Biochemist: Which surface does the nanobody cover on this target, a PIN family toxin from a Myxococcota toxin-antitoxin system?

Target: MLVVLDTSVLVAAWRSRLGASFELIRLLRAGRFEIAVSVPLVVEYESALLRNMSPGQRPSHVTAFVDYLCRVAHKQDVFFLWRPVLNDPNDDMVVELAMASRASAIITHNLRDFVPAAGLGVRVLAPAQFLLHLQGR

Starting nanobody: EVQLQESGGGLVQAGGSLRLSCAASGRTSDILIMGWFRQAPGKEREFVAEIIVNSGSAYYADSVKGRFTISRDNAKNTVYLQMNSLKPEDTAVYYCAAFGLLGGVQDYWGQGTQVTVSS

This is the structural model for those sequences.
Amino acid sequence: MLVVLDTSVLVAAWRSRLGASFELIRLLRAGRFEIAVSVPLVVEYESALLRNMSPGQRPSHVTAFVDYLCRVAHKQDVFFLWRPVLNDPNDDMVVELAMASRASAIITHNLRDFVPAAGLGVRVLAPAQFLLHLQGR
Amino acid sequence: EVQLQESGGGLVQAGGSLRLSCAASGRTSDILIMGWFRQAPGKEREFVAEIIVNSGSAYYADSVKGRFTISRDNAKNTVYLQMNSLKPEDTAVYYCAAFGLLGGVQDYWGQGTQVTVSS
Repeated sequence: MLVVLDTSVLVAAWRSRLGASFELIRLLRAGRFEIAVSVPLVVEYESALLRNMSPGQRPSHVTAFVDYLCRVAHKQDVFFLWRPVLNDPNDDMVVELAMASRASAIITHNLRDFVPAAGLGVRVLAPAQFLLHLQGR
Repeated sequence: EVQLQESGGGLVQAGGSLRLSCAASGRTSDILIMGWFRQAPGKEREFVAEIIVNSGSAYYADSVKGRFTISRDNAKNTVYLQMNSLKPEDTAVYYCAAFGLLGGVQDYWGQGTQVTVSS
């Protein structure tokens, strides 16, 4: 199953090992699902993680994690020009990637920011909802 | 689970060299960074060096730049710390550390090896 992870999922996983976002990253490592990335999304991932480091994390940890994501992800070029449909251009690039890669869903903590994506046929799930799906619930 | 075993510590005269080794076992595919920390008596543990497993990019504390080199043998899941031009202030217990997918939230530590640099 191919999904796009919104940046909010990675930031949440980096702040707490007790949440669904952390568990999703563990399941990604275990090969339980696949992710798509684009160049703009990877740049946003790195920027957001550097801004949101916890005590005990170093910039080298961000570099190693982003390098890992790039190594395991489906790398999708985004060629489509279409009008922005969301309030944040960073969210538009997530929707564009999900459409171009034919991902099954966008995974995000910010469900309200992605409401218009349903009109484009893109499913949007919270991390906990996706986790239940992967666990056969 | 990841287990780390250090070796190569000992007594050396100032200006001398030592090479520390750290072998990782268990779920080593979870490791993204390996490195070295040290703790002198009465001081807090401090960062020495680390290496990103996949890229080989290395990072050093200012106090050891130019004297210490970290390297890794991917086939053996082993990290090395080559310590040259040793000084008495380098005397400490040296700990191998490994950091998983989520950096400082998922970390593993060895039991340490003593390095003593005499005048």

Structural biologist: A mostly helical face, where the target's Trp14, Phe22, Ile25, Phe65 and Tyr68 form a hydrophobic patch bordered by arginines. Ser60, His61 and Ala64 lie alongside. Every structure and binding effect here is computed rather than measured. Nanobody numbering is sequential, not Kabat.

Biochemist: Take the starting design as the incumbent, the best so far. Would swapping it for the Leu102Arg variant improve our hit?

Structural biologist: No, a predicted setback. Leu102, in the binder's CDR3, nestles against the target's Ala13, Trp14, Phe22, Ile25 and Phe65. With arginine, the complex cannot be modelled reliably. A charge probably fits poorly among those nonpolar side chains.

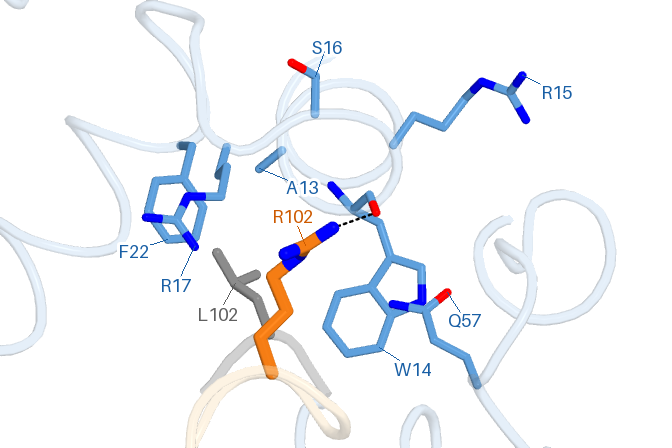
Leu102Arg near Trp14 and Phe22, with the old side chain gray, the new one orange and target residues blue. Here and below, any dashes link polar atoms that lie close in one sampled model; the text counts only contacts that most of the models share.

Biochemist: Rate Glu50Tyr/Val105Gln: helps, hurts, or neutral?

Structural biologist: Hurts badly, by prediction. Glu50 in CDR2 forms a salt bridge with the target's Arg58 and a hydrogen bond to Ser60, while Val105 in CDR3 lies against Arg17 and Phe22. The variant's placement is uncertain. Losing the salt bridge is a plausible cause, but neither substitution is isolated.

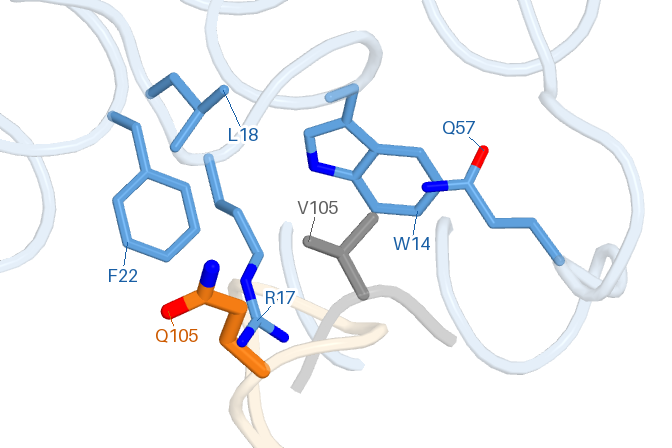
Val105Gln near the target's Arg17 and Phe22, with the variant laid onto the earlier design's pose.

Biochemist: Would Asp30His tighten or loosen the grip on the target?

Structural biologist: Neither, the prediction suggests. This CDR1 residue trades a salt bridge with the target's Arg29 for a hydrogen bond and close contact with it, apparently an even exchange. Asp30 stays.

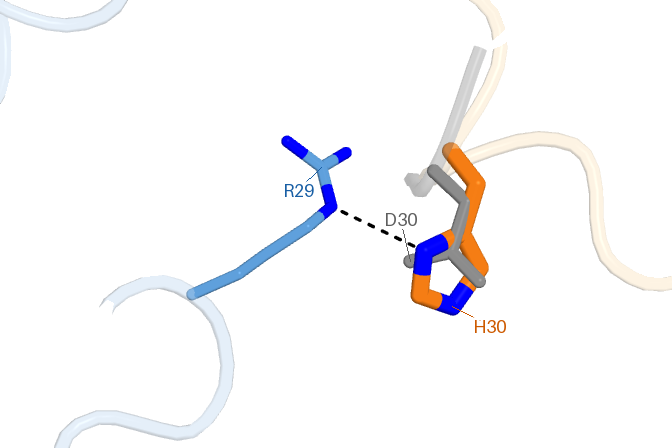
Asp30His beside the target's Arg29.

Biochemist: Would Ser55Thr/Phe99Thr/Gly103Ala/Gly104Asn improve on the incumbent?

Structural biologist: No, it is computed to be a setback. The binder's Phe99 rests on the target's His61, both glycines graze that histidine, and Ser55 has no lasting contact. The variant finds no dependable docking position. Losing the aromatic ring or the glycines' flexibility could be responsible.

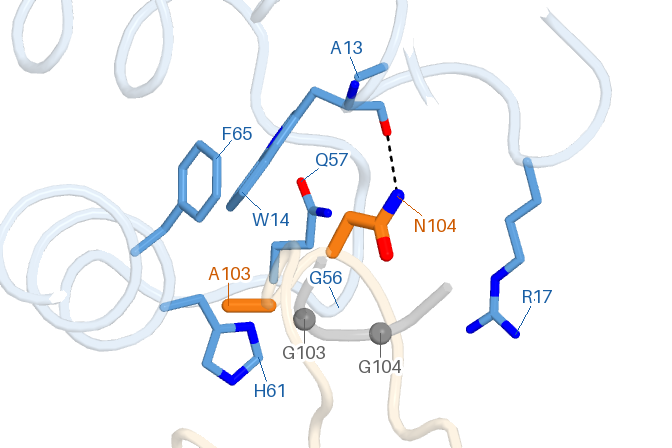
Gly103Ala and Gly104Asn near the target's Gly56, Gln57 and His61.

Biochemist: How do you rate Ile33Leu/Leu101Val/Leu102Thr/Gly104Leu?

Structural biologist: It helps in the prediction and becomes the incumbent. Thr102 largely withdraws from the hydrophobic patch, and Leu104 takes over, contacting the target's Ala13, Trp14, Phe22 and Phe65, with a backbone hydrogen bond to Gln57. Val101 retains Arg29 and Tyr68 but loses Ile25 and Phe65. In CDR1, Leu33 keeps isoleucine's partners, and Leu32 gains the target's Phe65. The patch seems to accept a leucine from either CDR3 position, though no single substitution can claim the gain.

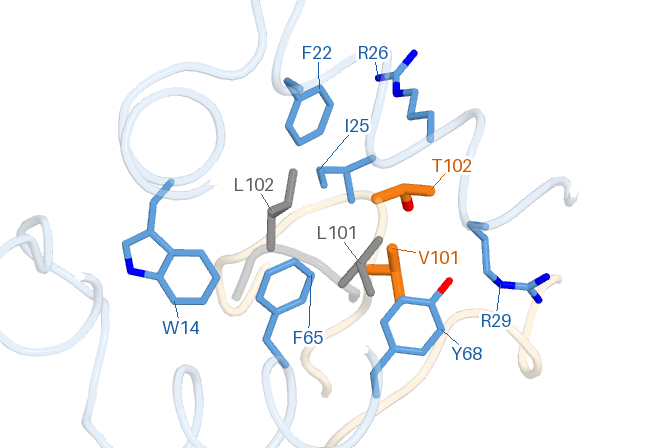
Leu101Val and Leu102Thr near the target's Phe22, Arg29, Phe65 and Tyr68.

Biochemist: Does Gln106Tyr tighten or loosen the grip?

Structural biologist: It tightens the predicted grip greatly, giving a new incumbent. Like glutamine, this CDR3 tyrosine only brushes the target's Arg58 and His61, so its own contacts don't explain the gain. Elsewhere, the binder's framework Phe47 now meets Arg58, and Glu50 hydrogen-bonds to His61. The ring may help settle the surrounding interface.

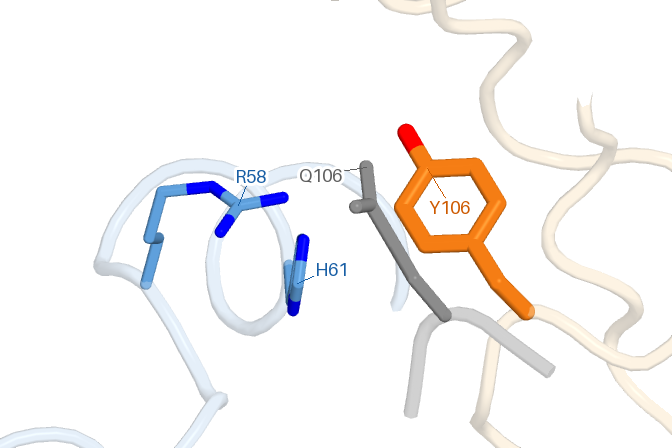
Gln106Tyr beside the target's Arg58 and His61.

Biochemist: Would switching to Leu32Trp improve our hit?

Structural biologist: No, a large predicted setback. Tryptophan touches the same target residues as leucine, Ala64, Phe65 and Tyr68, but the binder's Ser29 loses its hydrogen bond to the target's Arg29. The bulkier ring may push CDR1 out of place.

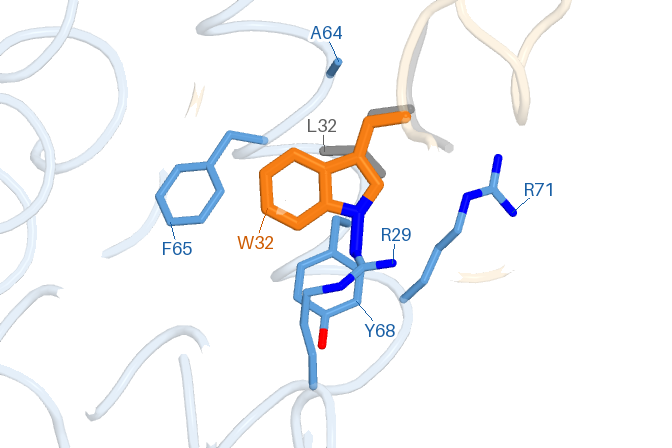
Leu32Trp among the target's Ala64, Phe65 and Tyr68, with Arg29 nearby.

Biochemist: Gly100Thr/Gly103Glu: helps, hurts, or neutral?

Structural biologist: Helps, as modelled, so the incumbent takes both. Where Gly103 hardly reached the target, Glu103 forms salt bridges with Arg17 and Arg26, plus a backbone hydrogen bond to Arg17. The binder's Val101 also gains Phe65, and the Thr102 backbone bonds to Arg26. Charge pairing is the likely reason, although Thr100, with no steady contact itself, might shape the loop.

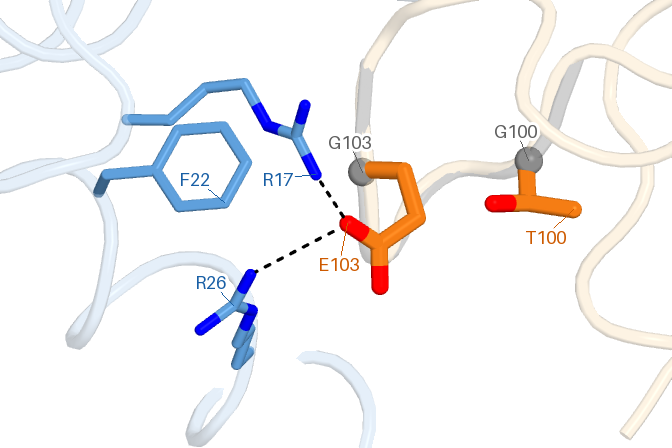
Gly100Thr and Gly103Glu with the target's Arg17, Phe22 and Arg26.

Biochemist: Would Leu32Val/Leu33Ser tighten or loosen the hold?

Structural biologist: Loosen it sharply, the computation says, and leave the binder's position in doubt. Together these leucines cover the target helix from Ser60 and His61 through Ala64 to Phe65 and Tyr68. A shorter valine and a small, polar serine presumably leave that surface underfilled.

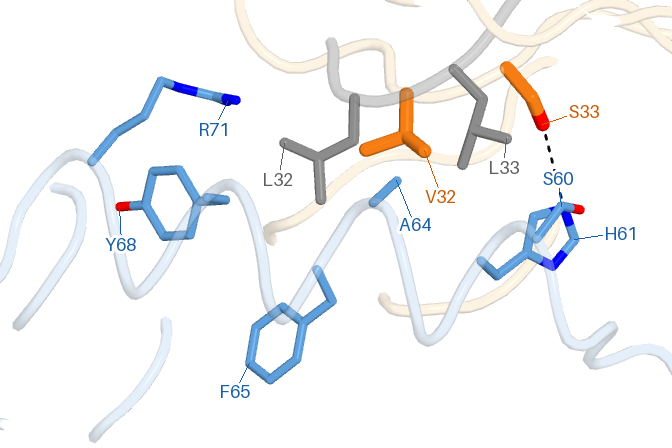
Leu32Val and Leu33Ser along the target helix bearing His61, Ala64 and Tyr68.

Biochemist: Is Val105Thr an improvement on the incumbent?

Structural biologist: No, a lateral change in the prediction. By now Val105 only skims the target's Arg17, and the similarly shaped threonine does likewise. Valine stays.

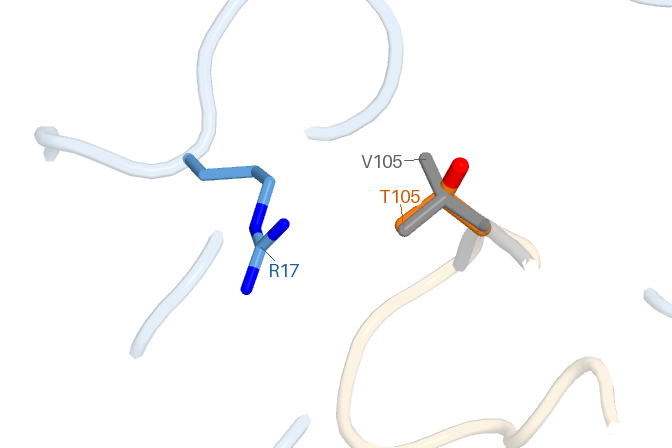
Val105Thr near the target's Arg17.

Biochemist: Your rating for Tyr59Lys/Phe99Ser?

Structural biologist: Predicted to hurt. In CDR2, lysine gives up most of tyrosine's contact with the target's Ser60, while Ser99 replaces ring packing on His61 with a hydrogen bond. The binder's Glu50 and Tyr106 gain some packing, but Glu50 loses its bond to His61, Leu33 leaves Ala64, and Asn54 leaves Arg71. Either missing ring could matter, as could adding a positive charge near an arginine-rich face.

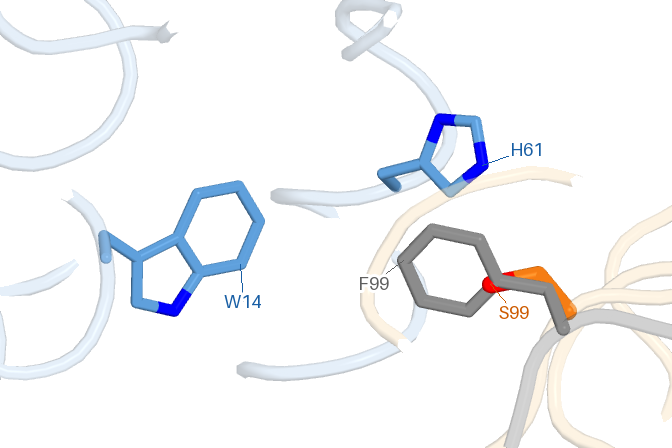
Phe99Ser with the target's Trp14 and His61.

Biochemist: Tighter or looser with Val105Leu/Tyr106Met?

Structural biologist: Probably neither, as computed. Leu105 stays peripheral. Tyr106 rests against the target's His61 in the incumbent, and methionine does too, suggesting that a large nonpolar side chain can stand in for the ring. Added contacts from the binder's Phe99 and Leu104 bring no net gain, so the incumbent remains.

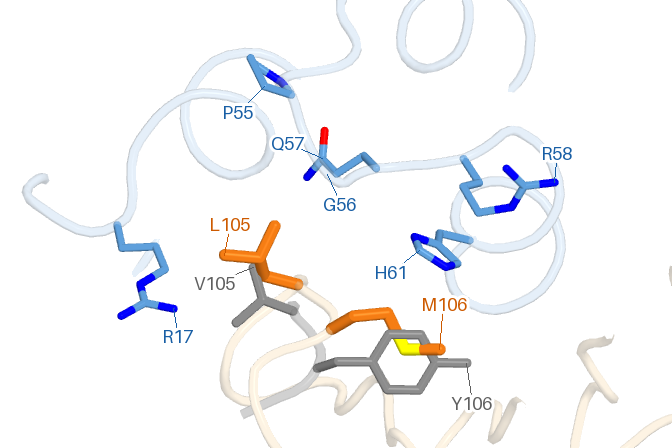
Val105Leu and Tyr106Met near the target's Arg17, Gln57, Arg58 and His61.

Biochemist: Would trading the incumbent for Leu32Glu improve matters?

Structural biologist: No, the predicted setback is large. Glutamate keeps the target's Tyr68 and gains a salt bridge to Arg71, but abandons Ala64 and Phe65. The binder's Glu50 also loses its bond to His61. An exposed ion pair apparently cannot repay the loss of leucine's snug nonpolar fit.

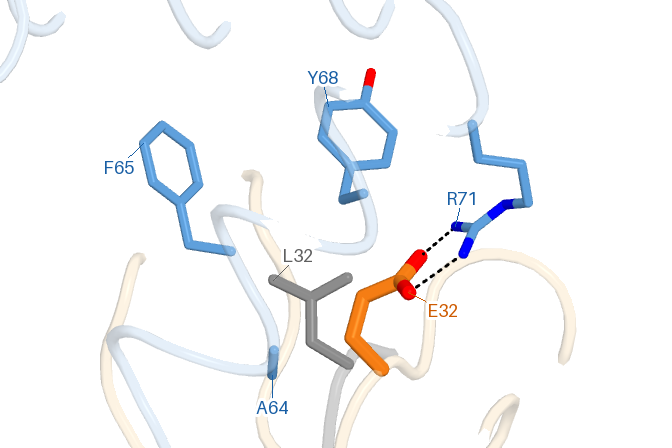
Leu32Glu with the target's Ala64, Phe65, Tyr68 and Arg71.

Biochemist: Does Asn54Tyr help or hurt?

Structural biologist: It is neutral in the model. Either side chain at this CDR2 position leans on the target's Arg71, and the ring finds no new partner. Asn54 is kept.

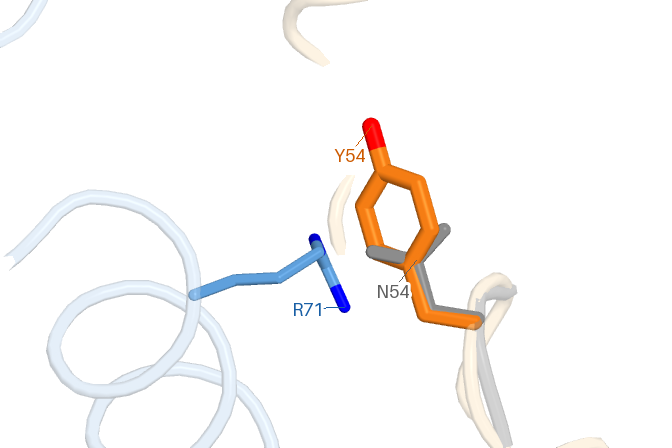
Asn54Tyr beside the target's Arg71.

Biochemist: And would Val105Tyr tighten or loosen the grip?

Structural biologist: Neither is expected. Tyrosine, like valine, makes only glancing contact with the target's Arg17, so its extra bulk seems to go unused. The incumbent stands.

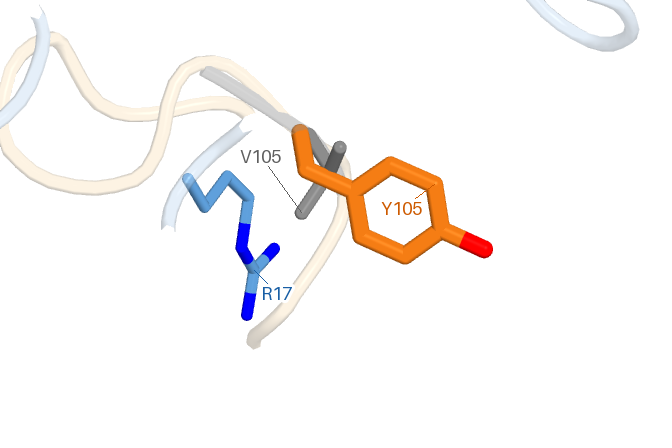
Val105Tyr near the target's Arg17.

Biochemist: Which design comes out best overall?

Structural biologist: The one carrying Ile33Leu/Gly100Thr/Leu101Val/Leu102Thr/Gly103Glu/Gly104Leu/Gln106Tyr. It is predicted to be far better than the start, with a confidently modelled interface.

Final nanobody: EVQLQESGGGLVQAGGSLRLSCAASGRTSDILLMGWFRQAPGKEREFVAEIIVNSGSAYYADSVKGRFTISRDNAKNTVYLQMNSLKPEDTAVYYCAAFTVTELVYDYWGQGTQVTVSS

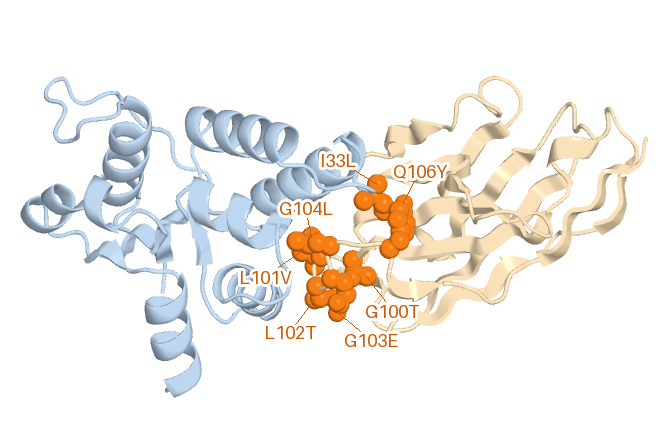
The final complex, with the target pale blue, the binder pale orange and side chains that differ from the start as orange spheres.

Biochemist: So what does this target want from a binder?

Structural biologist: The predictions favor a nonpolar center with acidic residues around it. A CDR3 leucine, here Leu104, covers the target's Trp14, Phe22 and Phe65. The binder's Leu32, Leu33 and Val101 cover the helix from Ser60 to Tyr68. At the edges, its Glu103 pairs with Arg17 and Arg26, Glu50 with Arg58, Asp107 with Arg17, and Asp30 with Arg29, though histidine does about as well at position 30.

Near the target's His61, they favor tyrosine over glutamine at binder position 106, with methionine a possible alternative. Phe99 and Tyr59 look worth keeping, although neither is changed alone. Binder position 54 tolerates tyrosine, and 105 is permissive once it sits at the periphery.

The predictions argue against putting a charge into the hydrophobic patch, enlarging or charging Leu32, or shrinking both CDR1 leucines together. A new salt bridge looks useful here when it leaves the nonpolar packing intact.